Engineer: The target is a Sigma-70 family RNA polymerase sigma factor from Bacillaceae.

Target sequence: MEDGKREVYMEEELQWINKVLSGNKQVYAQIINKYKDPLYATILRMTRNQQDAADLVQEAFIKVYHQLGKFDGKGSFSSWIYRVAINHCMDEFRKKRHKTIENEMR

Starting minibinder: MSIKLSKEQKEKLAKIVMEVLLELGEEEKEKFFEKVEKILEKMDVDEENFEDSYLVAMGVAGLYFSEDPELKKELLKIIESA

Predicted complex (target, then binder):
Amino acid sequence: MEDGKREVYMEEELQWINKVLSGNKQVYAQIINKYKDPLYATILRMTRNQQDAADLVQEAFIKVYHQLGKFDGKGSFSSWIYRVAINHCMDEFRKKRHKTIENEMR
Amino acid sequence: MSIKLSKEQKEKLAKIVMEVLLELGEEEKEKFFEKVEKILEKMDVDEENFEDSYLVAMGVAGLYFSEDPELKKELLKIIESA
Repeated sequence: MEDGKREVYMEEELQWINKVLSGNKQVYAQIINKYKDPLYATILRMTRNQQDAADLVQEAFIKVYHQLGKFDGKGSFSSWIYRVAINHCMDEFRKKRHKTIENEMR
Repeated sequence: MSIKLSKEQKEKLAKIVMEVLLELGEEEKEKFFEKVEKILEKMDVDEENFEDSYLVAMGVAGLYFSEDPELKKELLKIIESA
């Protein structure tokens, strides 16, 4: 049931993605609701700063929205959305680390 | 593999993975995430606990991309206890 059935219930996510891409922006809330808490948990563990993690999650969903058409179905959407969010987290953390070194040492 | 991480294991794993990723160039980062995807394909992923599966997959990928023996030792210790 898990291997063959995994593809079947992932069709609901594909329907969300397709609806958002066709202009139904309200459906994007379904993607946010599914992923916001687990992404926040992961990003919080990486940044160790609640304010930064919350900001990064919001920014990640903006990026996911704009990049949604780039998801090509190669691999799971879960894997793709985590990759987008963690890439964003790393890019922003690198900027913060660089600014901290330059400014300070504060 | 059926994965469950304690809170402390998740925090430690995430910290180590972050350290690995911060040292990678853009091309290496792309290869890191490609490796994560391959690892996830071989795992028995529970979608209800996907965050733990993804974190472990990044930890395993870290073993391939880190040159720091102490980080690799810590990664392996966490992964084997999961």

All structures and binding effects discussed here are computed predictions, not measurements.

What does K7M+E23R, in the binder's first helix, do?

Analyst: Predicted binding is about the same, so the parent sequence stays. Binder position 7 only grazes target R45 with either side chain. E23R gives up a salt bridge to target R97 and finds no steady replacement, which suggests that this bridge is dispensable.

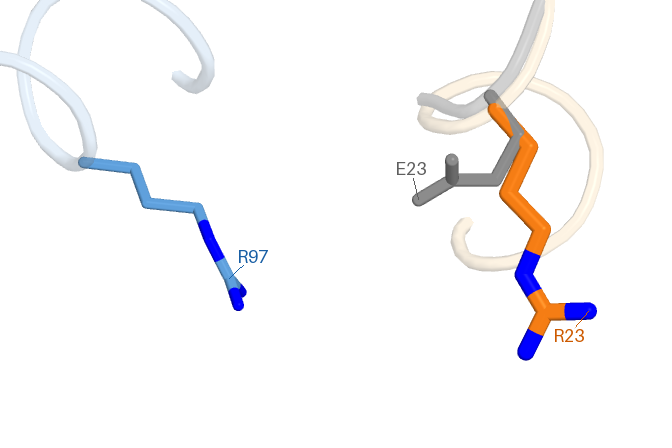
E23R near target R97, with the old side chain in gray, the new one in orange and target residues in blue. Only one of the repeated predictions is pictured each time, with dashes for its possible hydrogen bonds; the text counts only contacts that most of the models share.

Engineer: What about K15S+F33Q+Y54F, one swap in each helix?

Analyst: This mutant ranks far lower. Binder F33 lies against target R83, I86 and N87, whereas glutamine keeps only R83. Y54F removes a hydroxyl and loses target S79, while binder position 15 stays peripheral. Lost packing probably matters, but no swap can be blamed alone.

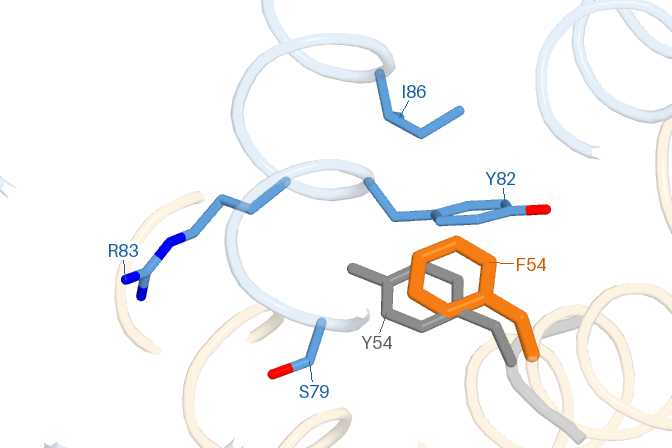
Y54F beside target S79, Y82, R83 and I86.

Engineer: And E37D+Y54L, in the second and third helices?

Analyst: Predicted binding is much weaker. Binder Y54 spans target S79, Y82 and I86, but leucine reaches only Y82. Binder D37 keeps the hydrogen bond to target S79 and adds a salt bridge to R83, so the missing aromatic ring is the likelier cause.

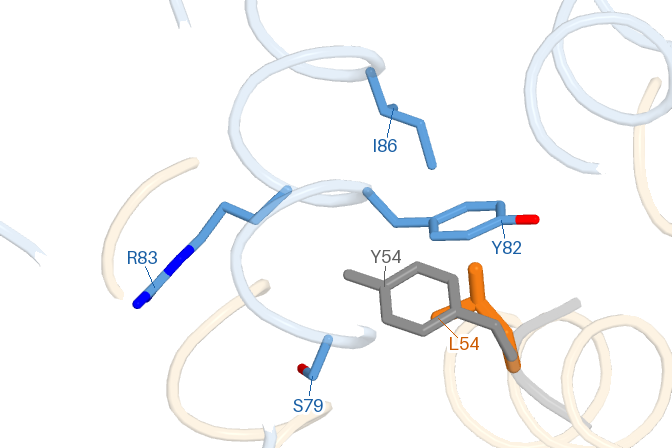
Y54L with target S79, Y82, R83 and I86.

Engineer: How does E11W+M18Q+L22Y, all in the first helix, fare?

Analyst: It ranks about level with the parent sequence and is not kept. Binder W11 covers target L44, R45 and R48, where glutamate made little contact, and binder Q18 preserves methionine's packing. L22Y trades target F93 for R94 and R97, while binder E23 loses its bridge to R97. The added bulk brings no net gain.

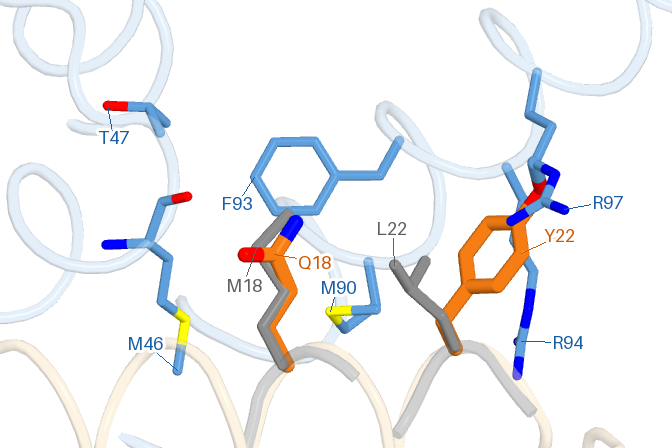
L22Y and M18Q among target M46, M90, F93, R94 and R97.

Engineer: What happens with L21W+K29Y+F33D, across the first two helices?

Analyst: The modelled interface deteriorates sharply. K29Y exchanges a hydrogen bond to target N87 and a salt bridge to D91 for contact with R94. F33D hydrogen-bonds to target N87 but leaves the hydrophobic I86. Binder W21 touches more of the target than leucine does, apparently without making up for these losses.

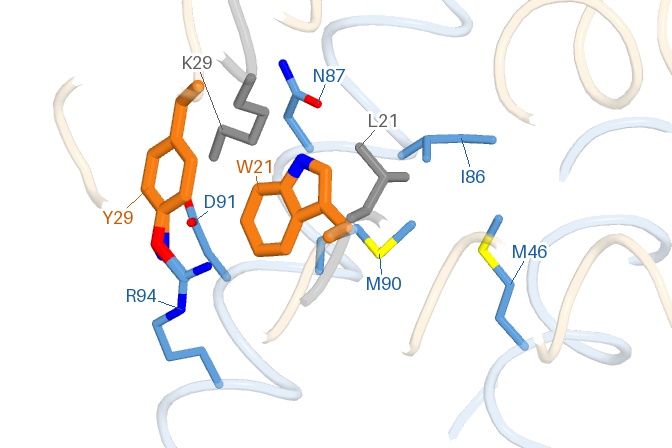
L21W and K29Y near target N87, M90, D91 and R94.

Engineer: And A14Q+F33Q+Y54M, spread over all three helices?

Analyst: It ranks far lower. In the parent sequence, the small A14 sits against target R45 and M46, and binder F33 and Y54 both meet target I86. The mutant cannot be placed reliably on the target, so there are no new contacts to explain the drop.

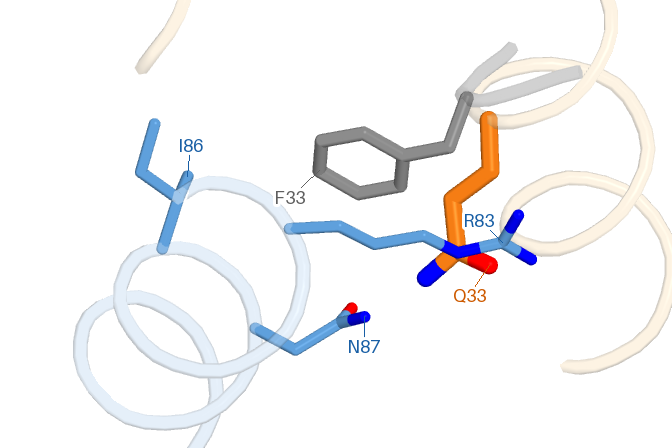
F33Q, with the mutant laid onto the earlier design's pose, beside target R83, I86 and N87.

Engineer: What does M18K+E30N, in the first and second helices, do?

Analyst: This mutant is predicted to bind more tightly and becomes the parent sequence. Like methionine, binder K18 lies along target M46, M90 and F93, but it also hydrogen-bonds to the backbone of M46. Lysine's long hydrocarbon stem and polar tip plausibly suit that site. Binder position 30 only brushes target R83 before and after, though its contribution cannot be excluded.

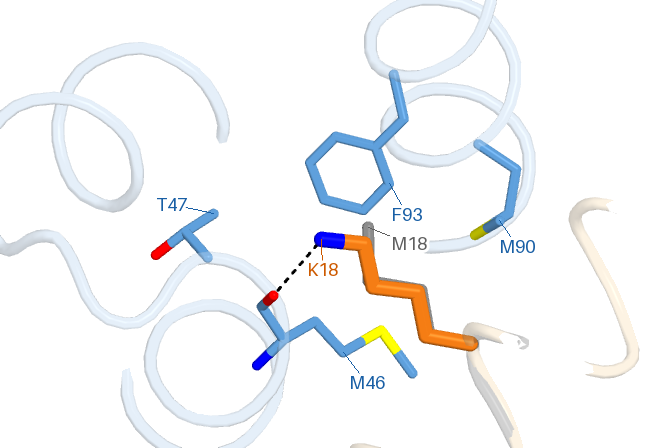
M18K among target M46, T47, M90 and F93.

Engineer: How does E37D+Y54H compare with that parent sequence?

Analyst: Predicted binding is weaker. Binder H54 holds target Y82 but lets go of S79 and I86, and binder K29 loses its hydrogen bond to target N87. E37D turns a faint contact into bonds with target S79 and R83, seemingly too little to compensate.

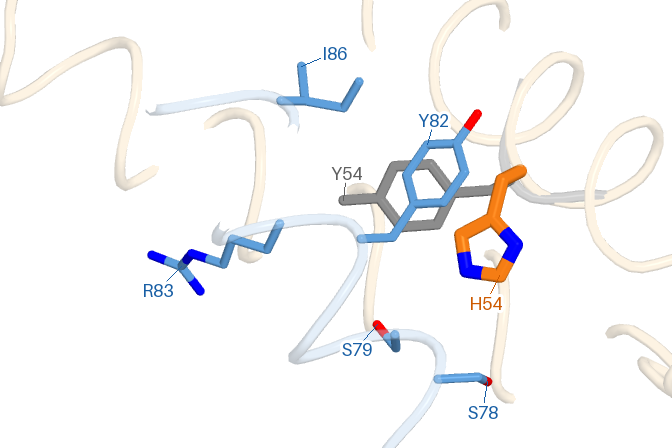
Y54H beside target S78, S79, Y82, R83 and I86.

Engineer: What about G25E, in the loop after the first helix, together with Y54W?

Analyst: G25E+Y54W ranks lower. Binder W54 keeps target S79 and Y82, but both it and binder M58 lose target I86. Binder position 25 has no lasting contact either way. The larger ring may fit less well, or the loop may need glycine's flexibility.

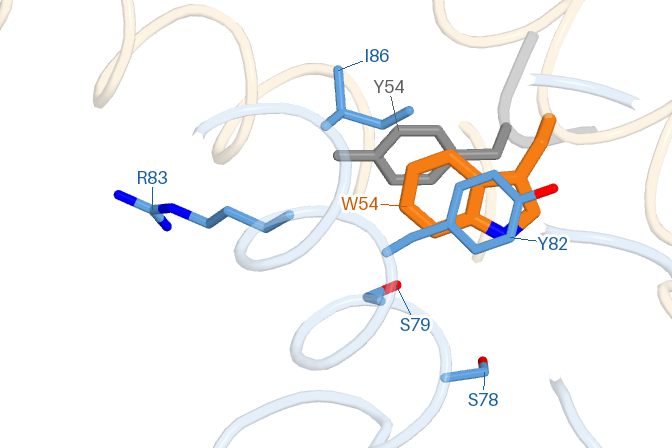
Y54W against target S78, S79, Y82, R83 and I86.

Engineer: And E11D+K15I+Y54H?

Analyst: Predicted binding is essentially unchanged, and the parent sequence stays. Binder H54 again keeps only target Y82. In the binder's first helix, however, marginal positions engage: D11 pairs with target R45, and I15 rests on target M46. These gains may offset the loss of tyrosine.

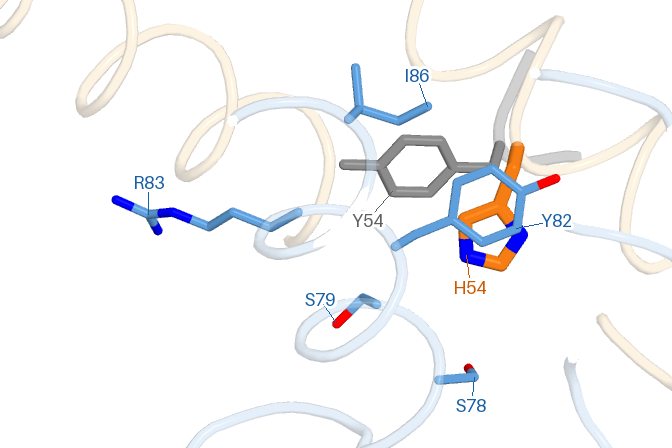
Y54H with target S78, S79, Y82, R83 and I86.

Engineer: What if two acidic side chains are shortened, with E11D+E37D?

Analyst: The ranking hardly moves, so neither swap is kept. Where the glutamates made only glancing contact, binder D11 bridges to target R45 and binder D37 hydrogen-bonds to target S79. Meanwhile binder E51 loses its own bridge to R45, and binder Y54 and M58 leave target I86, which looks like an even trade.

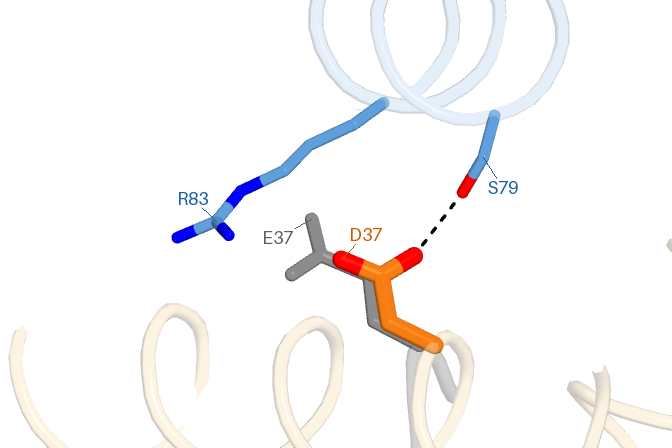
E37D near target S79 and R83.

Engineer: How does K7E+E34D+L40Y, in the first two helices, fare?

Analyst: The modelled interface improves, and this becomes the parent sequence. The old side chains had little or no target contact. Now binder E7 forms a salt bridge with target R45, and binder D34 with target R83. Binder Y40 lies over target S78 and S79, hydrogen-bonding to S78, although binder F50 loses target S79 and Y82. Acids facing arginines and a polar aromatic facing serines all make chemical sense, but their effects cannot be separated.

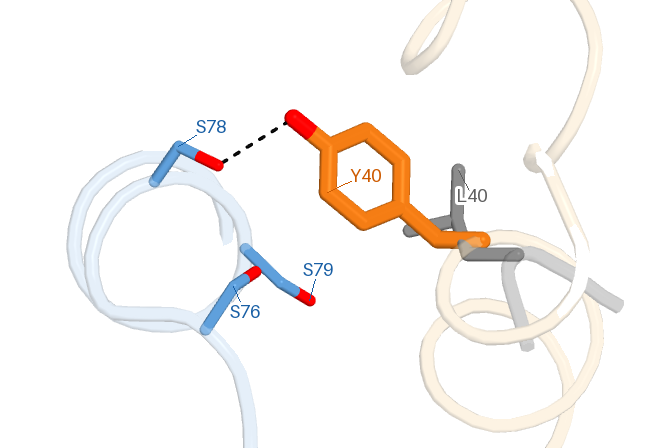
L40Y beside target S76, S78 and S79.

Engineer: What does E23Y+Y54L do from there?

Analyst: It is predicted to bind more weakly. E23Y replaces the salt bridge to target R97 with a hydrogen bond and packing. Binder L54 retains tyrosine's partners, target S79 and Y82, and adds S78, so the local contacts don't explain the drop. Losses elsewhere may contribute: binder K29's hydrogen bond to target N87, and binder E47's bridge to target K34.

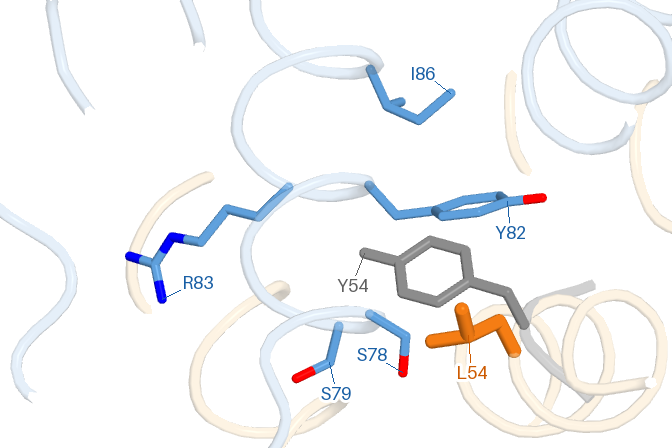
Y54L among target S78, S79, Y82, R83 and I86.

Engineer: And K10D+G25D, in the first helix and the following loop?

Analyst: This mutant ranks lower. K10D turns a like-charge encounter with target R45 into a salt bridge, but binder E11 loses its own bridge and packing there. G25D removes a faint contact with target R94. The acids may be competing for R45, or replacing the loop glycine may again carry a cost.

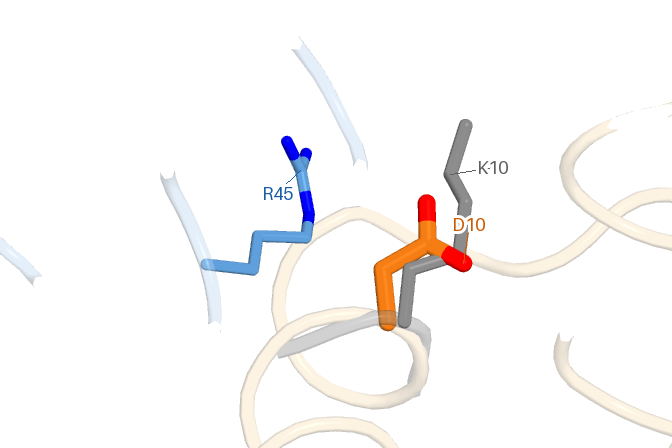
K10D next to target R45.

Engineer: What about N30E+Y54R, in the second and third helices?

Analyst: Predicted binding is far weaker. N30E swaps a backbone hydrogen bond to target R83 for a salt bridge. Binder R54 keeps target Y82 but shifts from S79 to S78. Binder E11 also moves from target R45 to R48, and binder K29 loses its hydrogen bond to target N87. A flexible positive side chain may be a poor substitute for tyrosine on this arginine-rich surface, though neither swap is isolated.

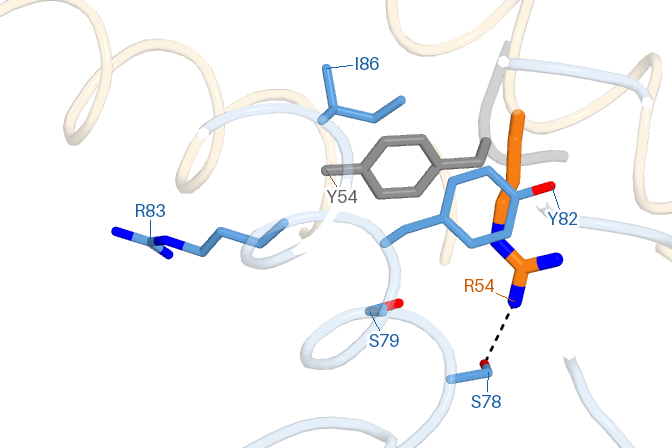
Y54R near target S78, S79, Y82, R83 and I86.

Engineer: How does K18D+K29S, in the first two helices, compare?

Analyst: The modelled interface deteriorates greatly. Binder D18 scarcely reaches target M46, M90 and F93, and lysine's backbone hydrogen bond is gone. Binder S29 bonds to target R94 but gives up N87 and D91. Both replacements seem too short to do the lysines' work.

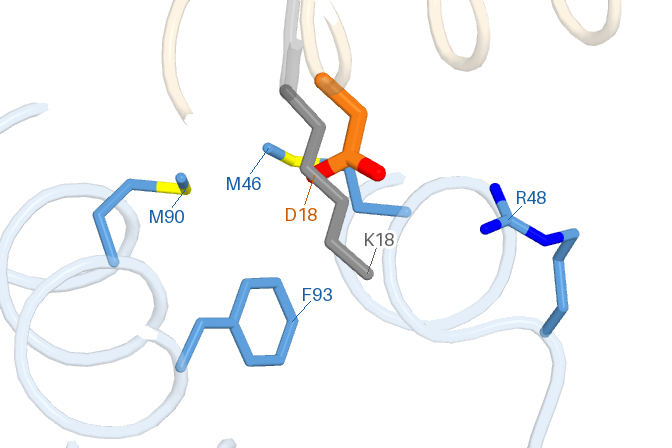
K18D with target M46, R48, M90 and F93.

Engineer: Which design is best overall?

Analyst: The one carrying K7E+M18K+E30N+E34D+L40Y. It ranks higher than the start, and its interface is predicted with confidence.

Final sequence: MSIKLSEEQKEKLAKIVKEVLLELGEEEKNKFFDKVEKIYEKMDVDEENFEDSYLVAMGVAGLYFSEDPELKKELLKIIESA

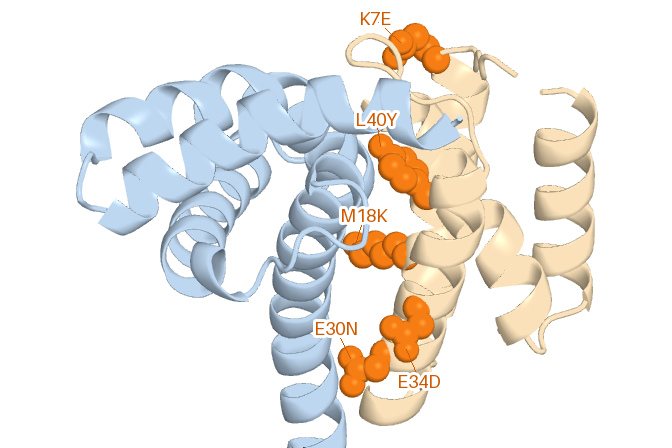
The whole final complex, with the target in pale blue, the binder in pale orange and side chains that differ from the start as orange spheres.

Engineer: So what does this target want from a binder?

Analyst: The predictions favor a packed center bordered by matched charges. Target M46, M90 and F93 suit a long side chain at binder position 18, with lysine in the best design, and binder L21 and L22 also cover M90. Along the target helix from S78 to D91, the favored binder residues are an aromatic F33, tyrosines at 40 and 54, and K29 reaching target N87 and D91. Binder F50 covers target Y35 and P38. Around these, binder E7, E11 and E51 meet target R45, and binder D34 meets target R83.

The predictions disfavor mutants with polar swaps at binder position 33, short side chains at 18 and 29, or acids replacing G25, and no mutant lacking Y54 ranks higher. Each of those swaps comes alongside others, so these cautions are inferences. A new salt bridge is also no guarantee of stronger predicted binding, especially when an existing one disappears.